# Substitutions in a minibinder against a bacterial glycosyltransferase

The target is a glycosyltransferase from Bacteria candidate phyla.

Target sequence: MEESLSLIQGSIENKTPSTLFHLSVDCVCIASSDKELDGIYRKSTLVLPDGMLLVWTSRLLGTPLKEKISGPDLLPKICEMSAKKDYRIFLLGGREGVAEKAARVLQNRYKGLKIAGYSHGYFNKEGAENSRVIETIRDKKPDILVVAFGTPLQEKWIFNNLDSFNLPLCCIGVGAAIDFISGNIQRAPEWMQKNGLEWLFRLVSEPGRLWKRYLVKDMKFFYLILRHIIDKKKIYL

Starting binder: MSEDENLKEFKEYLDSHIEYVDLERLNFNIERVKIELELIKEFKDFIDGPDELIELYEKLIELLEEFREKVKEYKAKQ

Predicted complex (target, then binder):
């Protein structure tokens, strides 16, 4: 956590554009068949592990990751730091009114926090609406742009528009963090967060969405890990 | 809070949202928990607190399988 916050602070103080994303099992599976997304993660300033399964798998494969850091975990810490350092935050994502509610929650929680602006994320990313969002961000001149469109849309949107901001922005993809902060989506209890079970808590949230796509991909990843384990054990027989 | 209190709260959360549960999604979630349990058991040397986590997952599977029967009964009345 502290290393991530120090890197963000450094990029803002040096006026260097930066990108930060969260890498979950879902993101790994998507990137395995999406070369554009894979390239974005490789070019990003910082990519944080999101989910205990990814941390456990990294230990198994001999490339241990230190800890998980999700968007919902990181965003409050960024706001706390920003209130102390006088950094300006722009919140982009969620349905109409959600980012506004999140801004008010964060400002009440962190005295002196400056929210430069906010906008919903349900606009056309390839037309005049996108240009207007870019102009709004430029006019507000934030230090930190928080994008909550979900993967891969948030990663691609940030990367494709990075030069258009004309600002030394720290751009951060946070998935559902704005919805959690606003109270629109209930976050899992801490025991579930600590044990890598937040995905299960979402069983009843947003029913009827594209859950099959996500669960099928996660199951495929688990089967690949399990087959790797079985093949490794055959070597010792 | 104890593990039993945590599981009781999660059970109450699921029960209060039973009308929103998709049975096919619940079945996939149960299978995912079972797969994760087998991974935890096989490679517990690389996991922090593996015995406690195994116990939690075993109890969670029982809770979810009981909940699945409630969902089936709820859907049968619809």
């Amino acid at each position: 956590m502290e290393e991530s916050l120090s890197l963000i602070q450094g990029s803002i103080e040096n006026k260097t554009p930066s990108t930060l994303f969260h890498l979950s099992v879902d993101c790994v599976c998507i990137a395995s068949s999406d070369k554009e997304l894979d390239g974005i993660y490789r070019k990003s300033t910082l990519v944080l592990p999101d989910g205990m399964l990814l941390v456990w798998t990294s230990r198994l494969l001999g490339t241990p990751l230190k800890e998980k850091i999700s968007g919902p975990d990181l965003l409050p810490k960024i706001c706390e730091m920003s209130a102390k350092k006088d950094y300006r935050i722009f919140l982009l994502g969620g349905r109409e009114g959600v980012a506004e509610k999140a801004a008010r929650v964060l400002q009440n929680r962190y005295k002196g926090l400056k929210i430069a602006g906010y906008s919903h994320g349900y606009f056309n990313k390839e037309g005049a609406e996108n240009s207007r969002v870019i102009e709004t961000i430029r006019d507000k001149k934030p230090d930190i742009l928080v994008v909550a469109f979900g993967t891969p849309l948030q990663e691609k949107w940030i990367f494709n528009n990075l030069d258009s901001f004309n600002l030394p922005l720290c751009c951060i993809g946070v998935g559902a963090a704005i919805d959690f902060i606003s109270g629109n989506i209930q976050r899992a209890p801490e025991w579930m967060q600590k044990n890598g079970l937040e995905w299960l808590f979402r069983l009843v949230s947003e029913p009827g969405r594209l859950w099959k796509r996500y669960l099928v991909k996660d199951m495929k990843f688990f089967y690949l890990i399990l087959r790797h384990i079985i093949d490794k054990k055959k070597i010792y027989l | 809070m104890s593990e039993d209190e945590n599981l009781k709260e999660f059970k109450e959360y699921l029960d209060s949202h039973i009308e929103y549960v998709d049975l096919e999604r619940l079945n996939f979630n149960i299978e995912r928990v079972k797969i994760e349990l087998e991974l935890i058991k096989e490679f517990k040397d690389f996991i922090d607190g593996p015995d406690e986590l195994i116990e939690l997952y075993e109890k969670l599977i029982e809770l979810l399988e009981e909940f699945r029967e409630k969902v089936k009964e709820y859907k049968a009345k619809q």

Every structure and every effect on binding described here is a computational prediction, not a measurement.

Round 1. Leu39→Ile + Ile47→Val in the starting binder gives a predicted gain. Leu39 only grazes the target's Leu53, whereas Ile39 rests against both that residue and the target's Tyr223. Val47, in a loop, keeps the contact with target Trp56, and binder Arg32 gains a salt bridge to target Asp26. Isoleucine may fit its hydrophobic site better, but neither substitution is tested alone. Both enter the parent sequence, the best design so far.

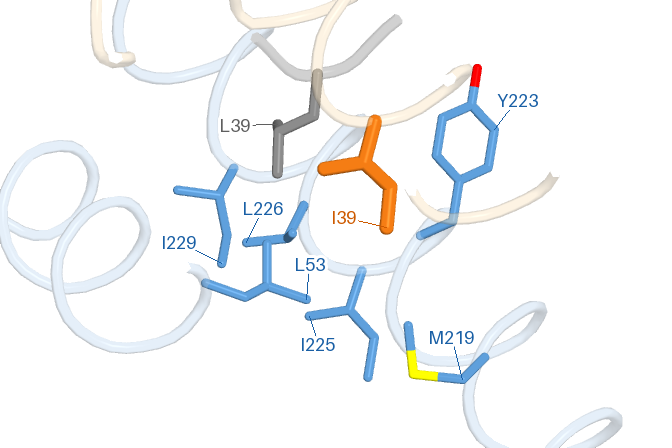
Leu39→Ile near target Leu53, Met219 and Tyr223, with the old side chain gray, the new one orange and target residues blue. These views use one predicted model apiece and draw its polar contacts as dashes; the text goes by what most predictions agree on, which may be fewer bonds.

Round 2. Phe28→Asp makes a poorer predicted binder than the parent sequence. The phenylalanine, on helix 2, lies against the target's Trp211, Lys212 and Val216, while aspartate reaches only Val216. Binder Tyr13 and Arg25 also lose hydrogen bonds to the target backbone. In this setting, a short, charged side chain probably cannot replace the ring's contact with the tryptophan.

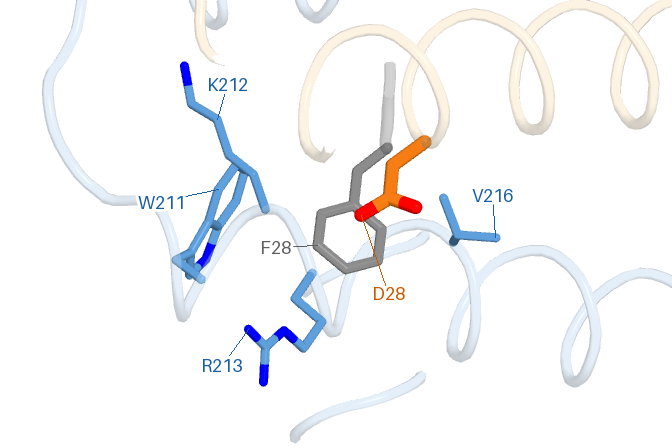
Phe28→Asp beside target Trp211, Lys212, Arg213 and Val216.

Round 3. Arg32→Lys + Leu64→Val brings a predicted loss. Lysine preserves the salt bridge to target Asp26 and the contact with target Trp199, and also meets target Met219. On helix 3, the shorter valine scarcely reaches the target's Leu200, which leucine contacts well. Looser hydrophobic packing is a plausible cause, although removing arginine's broad guanidinium group could also matter.

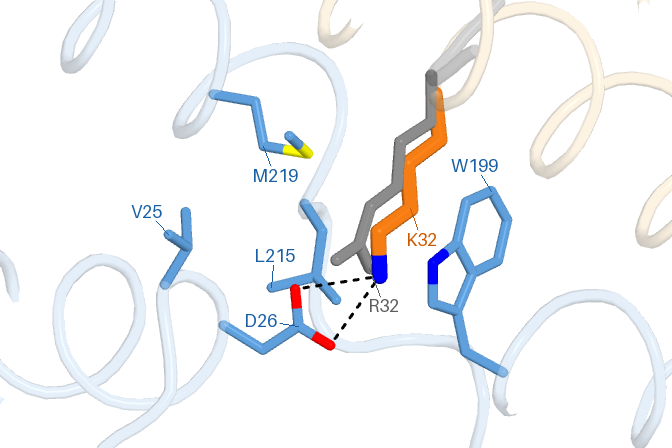
Arg32→Lys with target Asp26, Trp199 and Met219.

Round 4. Leu53→Arg in the binder leaves predicted binding about the same. Leucine touches the target's Trp56 and Asn195. Arginine, with its nonpolar stem and polar tip, keeps the first contact and turns the second into a hydrogen bond. Contacts lost by binder Glu31 and Phe43 may offset that bond, and the parent sequence stands.

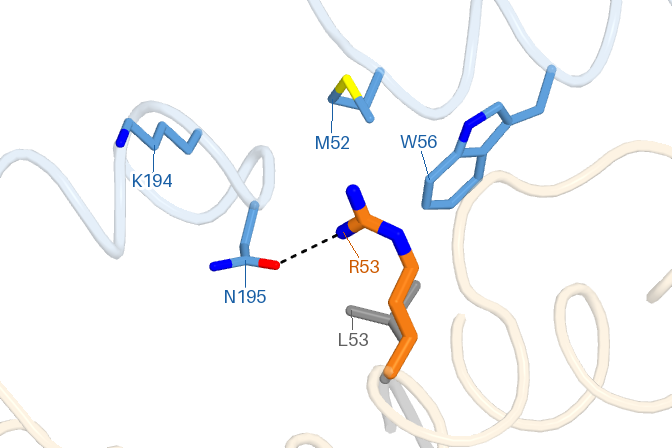
Binder Leu53→Arg beside target Trp56, Lys194 and Asn195.

Round 5. Tyr20→Lys + Asn29→Ala + Leu53→Arg yields a better predicted binder. Position 20 gives up a marginal contact with target Val204. Ala29 stays against target Trp199 but leaves target Leu200, and Arg53 again hydrogen-bonds to target Asn195. Binder Glu42 gains a hydrogen bond to target Tyr223. Alanine favors helices and may suit these nonpolar neighbors better than asparagine. Since Arg53 alone is neutral, the gain seems to need at least one of the other substitutions. All three are carried forward.

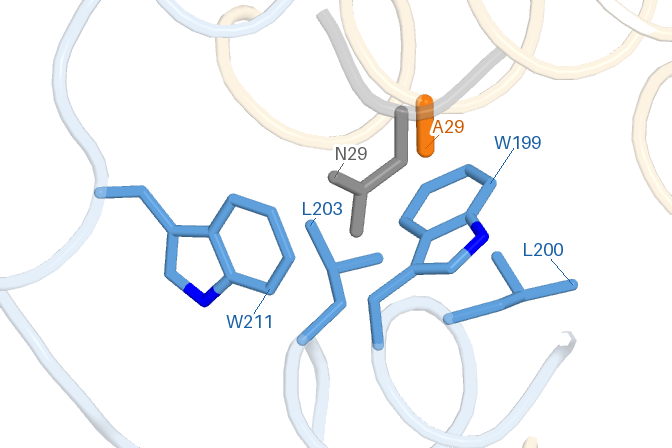
Asn29→Ala among target Trp199, Leu200, Leu203 and Trp211.

Round 6. Phe28→Trp + Ile40→Leu + Phe46→Met produces a predicted loss against the new parent sequence. The larger ring at position 28 meets the target's Trp211 and Lys212 instead of Arg213 and Val216, while Leu40 makes firmer contact with target Trp56. Met46 retains the backbone hydrogen bond to target Arg59 and the contact with target Leu60, but no longer lies against the arginine. Aromatic rings pair well with arginine, so this may be costly, though the three effects cannot be separated.

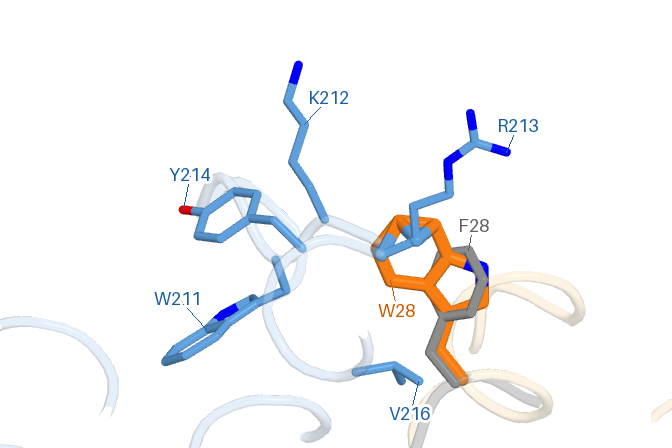
Phe28→Trp with target Trp211, Lys212, Arg213 and Val216.

Round 7. Glu36→Met gives a predicted gain and joins the parent sequence. Both side chains contact the target's Trp199 and Met219, and methionine gives up glutamate's hydrogen bond to the tryptophan. Binder Arg53 also adds a hydrogen bond to the backbone of target Lys194. A likely explanation is that a carboxylate pays heavily to shed water between hydrophobic residues, whereas flexible, nonpolar methionine fills the space without that cost.

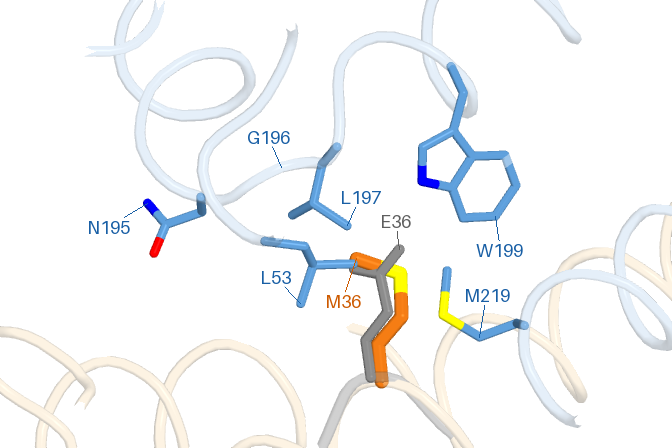
Glu36→Met near target Leu197, Trp199 and Met219.

Round 8. With Phe28→Asp + Phe43→Trp, predicted binding is essentially unchanged. Trp43 keeps phenylalanine's contacts with the target's Tyr223, Leu226, Arg227 and Ile230, and extends to target Leu60. Asp28 exchanges target Arg213 for Leu215 while staying beside Val216. Binder Glu31, Glu38 and Glu42 each lose an interaction, perhaps cancelling any benefit from the larger ring. Neither substitution is kept.

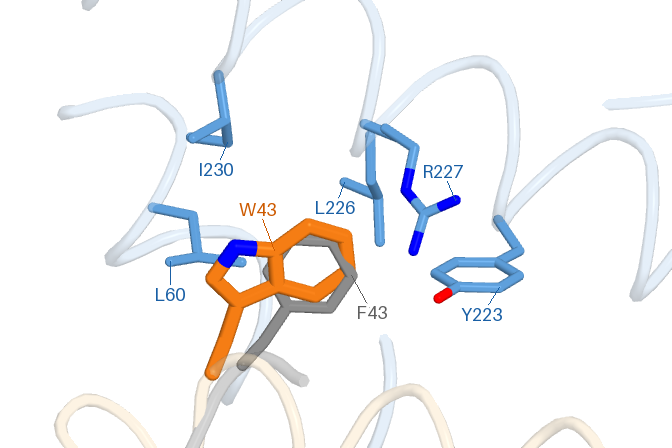
Phe43→Trp among target Leu60, Tyr223, Leu226, Arg227 and Ile230.

Round 9. Asp22→Glu + Phe28→Asp + Phe43→Trp also comes out level with the parent sequence in predicted binding and is set aside. Positions 28 and 43 repeat the contact changes of round 8. Binder position 22 sits in a loop with no lasting target contact as either acid, which probably explains why lengthening it adds nothing.

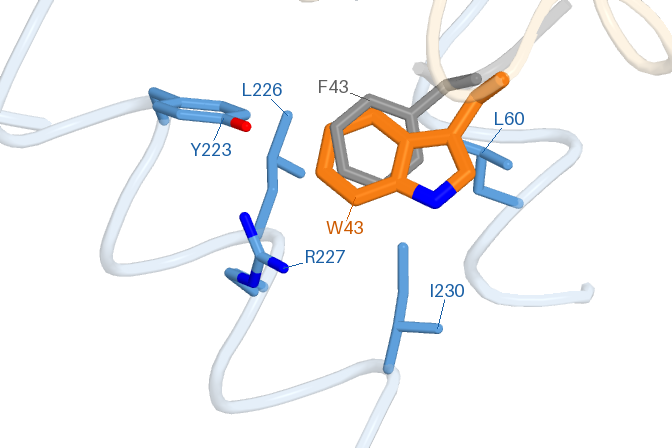
Phe43→Trp beside target Leu60, Tyr223 and Arg227.

Round 10. Glu3→Met has no appreciable predicted effect and is not retained. Neither side chain, near the start of helix 1, engages the target consistently. The same chemical exchange helps in round 7, suggesting that its value depends on having a hydrophobic target surface within reach.

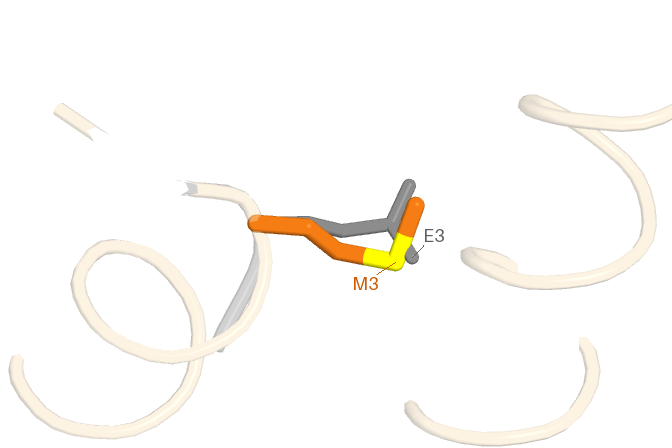
Glu3→Met, with no target residue close enough to be drawn.

Round 11. Glu38→Asp + Glu42→Pro + Phe43→Tyr causes a large predicted loss. Position 38 moves from target Tyr223 to Leu226. Proline forfeits Glu42's hydrogen bond to target Tyr223 and its salt bridge to target Arg227. Tyr43 leaves phenylalanine's site for target Ile229, hydrogen-bonding to its backbone. Contacts change as far away as binder His17. Proline lacks the backbone hydrogen a helix needs, so it may distort helix 2 and shift the whole interface, but its effect is not isolated.

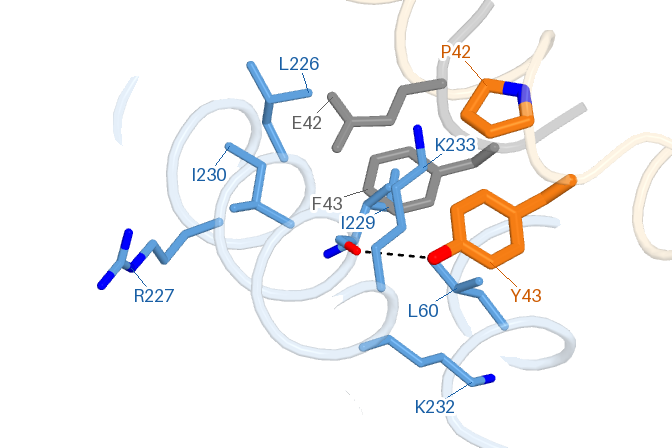
Phe43→Tyr + Glu42→Pro near target Leu226, Arg227, Ile229 and Lys233.

Round 12. Phe28→Asp, now alone in the current parent sequence, is neutral for predicted binding and is not adopted. Aspartate touches the target's Leu215 and Val216 in place of Arg213 and Val216. In round 2, where the same substitution is a loss, the ring contacts target Trp211. Here it has already left that residue, so there may be less to lose.

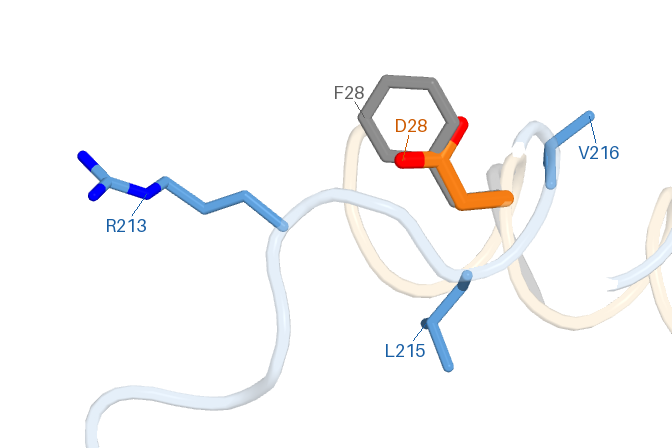
Phe28→Asp beside target Arg213, Leu215 and Val216.

Round 13. Ile40→Ser results in a poorer predicted binder. Isoleucine, on helix 2, now leans against the target's Trp56, which serine hardly reaches. A small polar side chain probably leaves the indole ring less well covered, and a new contact between binder Arg53 and target Met52 does not make up the difference.

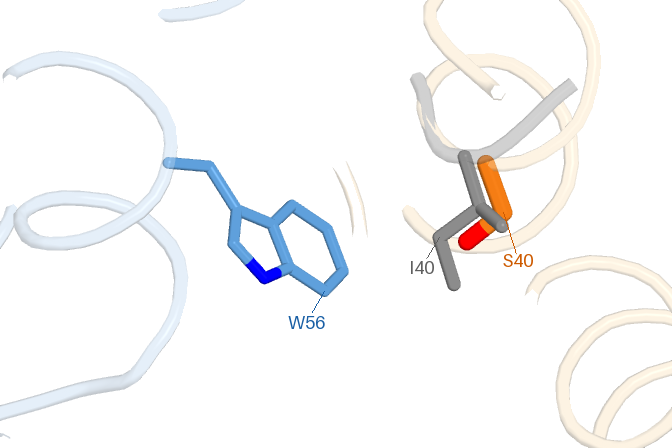
Ile40→Ser next to target Trp56.

Round 14. Phe10→Met leads to a predicted loss. Both side chains reach from helix 1 to the target's Trp191, Met192 and Leu200, so the contacts alone do not explain the result. A flat, rigid ring may fit this patch more closely than a flexible chain.

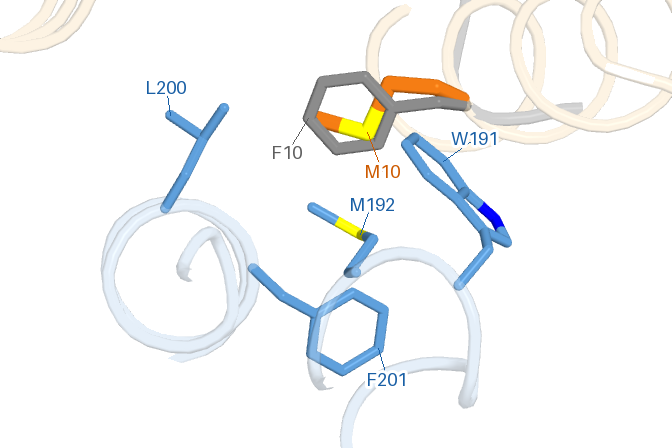
Phe10→Met among target Trp191, Met192, Leu200 and Phe201.

Round 15. Arg53→Leu + Leu56→Asn makes a far poorer predicted binder. The restored leucine still touches target Trp56 and Asn195, but cannot form arginine's hydrogen bonds to target Lys194 and Asn195. Asn56 loses leucine's hold on target Trp191 and Asn195 and finds no stable replacement. Leucine and arginine perform alike at position 53 in round 4, which points toward position 56, although the parent sequence has changed since then.

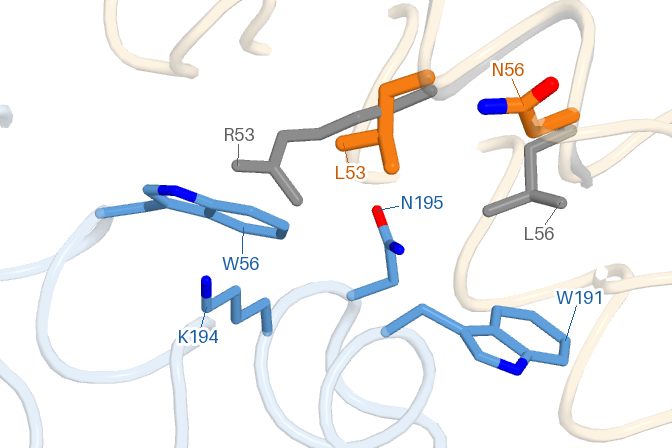
Arg53→Leu + Leu56→Asn with target Trp56, Trp191, Lys194 and Asn195.

Round 16. Asp22→Glu + Lys77→Ser makes little difference to predicted binding. The loop position and the end of helix 3 have no persistent target contact before or after, consistent with their lying outside the interface. The parent sequence stays as it is.

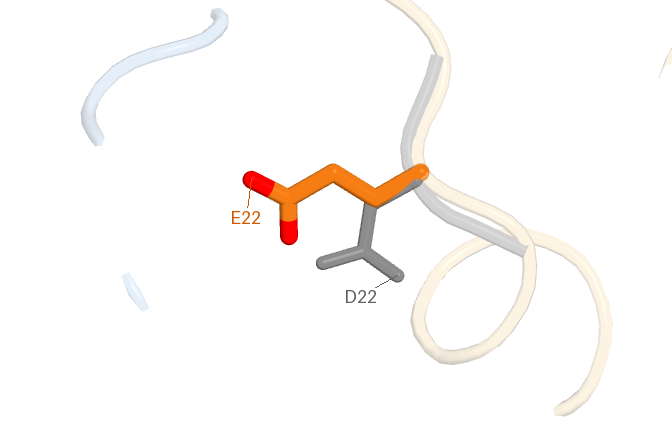
Asp22→Glu, with no target residue near enough to show.

Round 17. Leu7→Phe + Glu31→Leu + Glu42→Lys ends in a predicted loss. Phe7 keeps leucine's contact with target Trp191, but the other two positions disengage. Leu31 loses the salt bridge to target Lys220, and Lys42 loses both the salt bridge to target Arg227 and the hydrogen bond to target Tyr223. Binder Arg32 also parts from target Asp26. Removing acids that face basic target residues, and reversing one charge, is the likeliest cause.

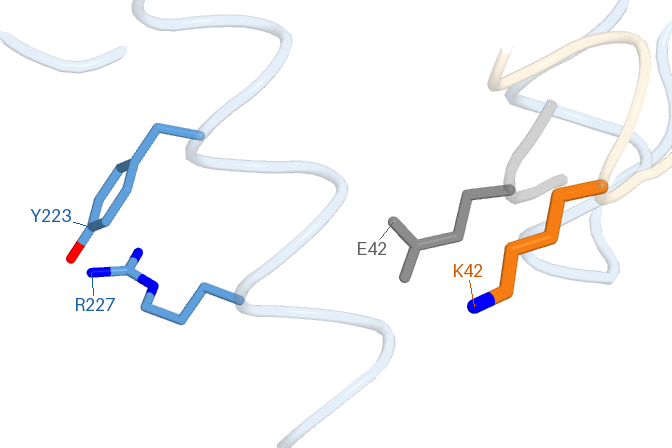
Glu42→Lys beside target Tyr223 and Arg227.

The best design is the parent sequence established in round 7, a far better predicted binder than the start, with a confidently modelled interface. It carries Tyr20→Lys + Asn29→Ala + Glu36→Met + Leu39→Ile + Ile47→Val + Leu53→Arg.

Final binder: MSEDENLKEFKEYLDSHIEKVDLERLNFAIERVKIMLEIIKEFKDFVDGPDERIELYEKLIELLEEFREKVKEYKAKQ

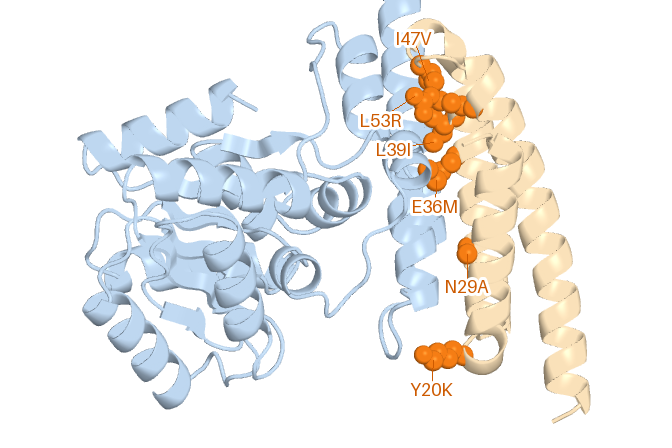
The final complex, with the target pale blue, the binder pale orange and side chains that differ from the start as orange spheres.

Against this target, the predictions favor nonpolar side chains over its tryptophans and their hydrophobic neighbors. The clearest evidence, from single substitutions, supports binder Met36 against target Trp199 and Met219, aromatic Phe10 against target Trp191, and Ile40 against target Trp56. Combined substitutions give less direct support for the binder's small Ala29, aliphatic Ile39, Leu56 and Leu64, and aromatic Phe46. Binder position 43 appears to accept phenylalanine or tryptophan.

Around this core, the predictions favor complementary polar pairs: binder Glu31 with target Lys220, binder Glu42 with target Arg227 and Tyr223, binder Arg32 with target Asp26, and binder Arg53 with target Lys194 and Asn195. They disfavor small polar or charged residues in the core and, more tentatively, proline within helix 2 or positive charge facing target Arg227. Binder positions 3, 22 and 77 tolerate the substitutions tried, while the need for a ring at position 28 depends on the rest of the design.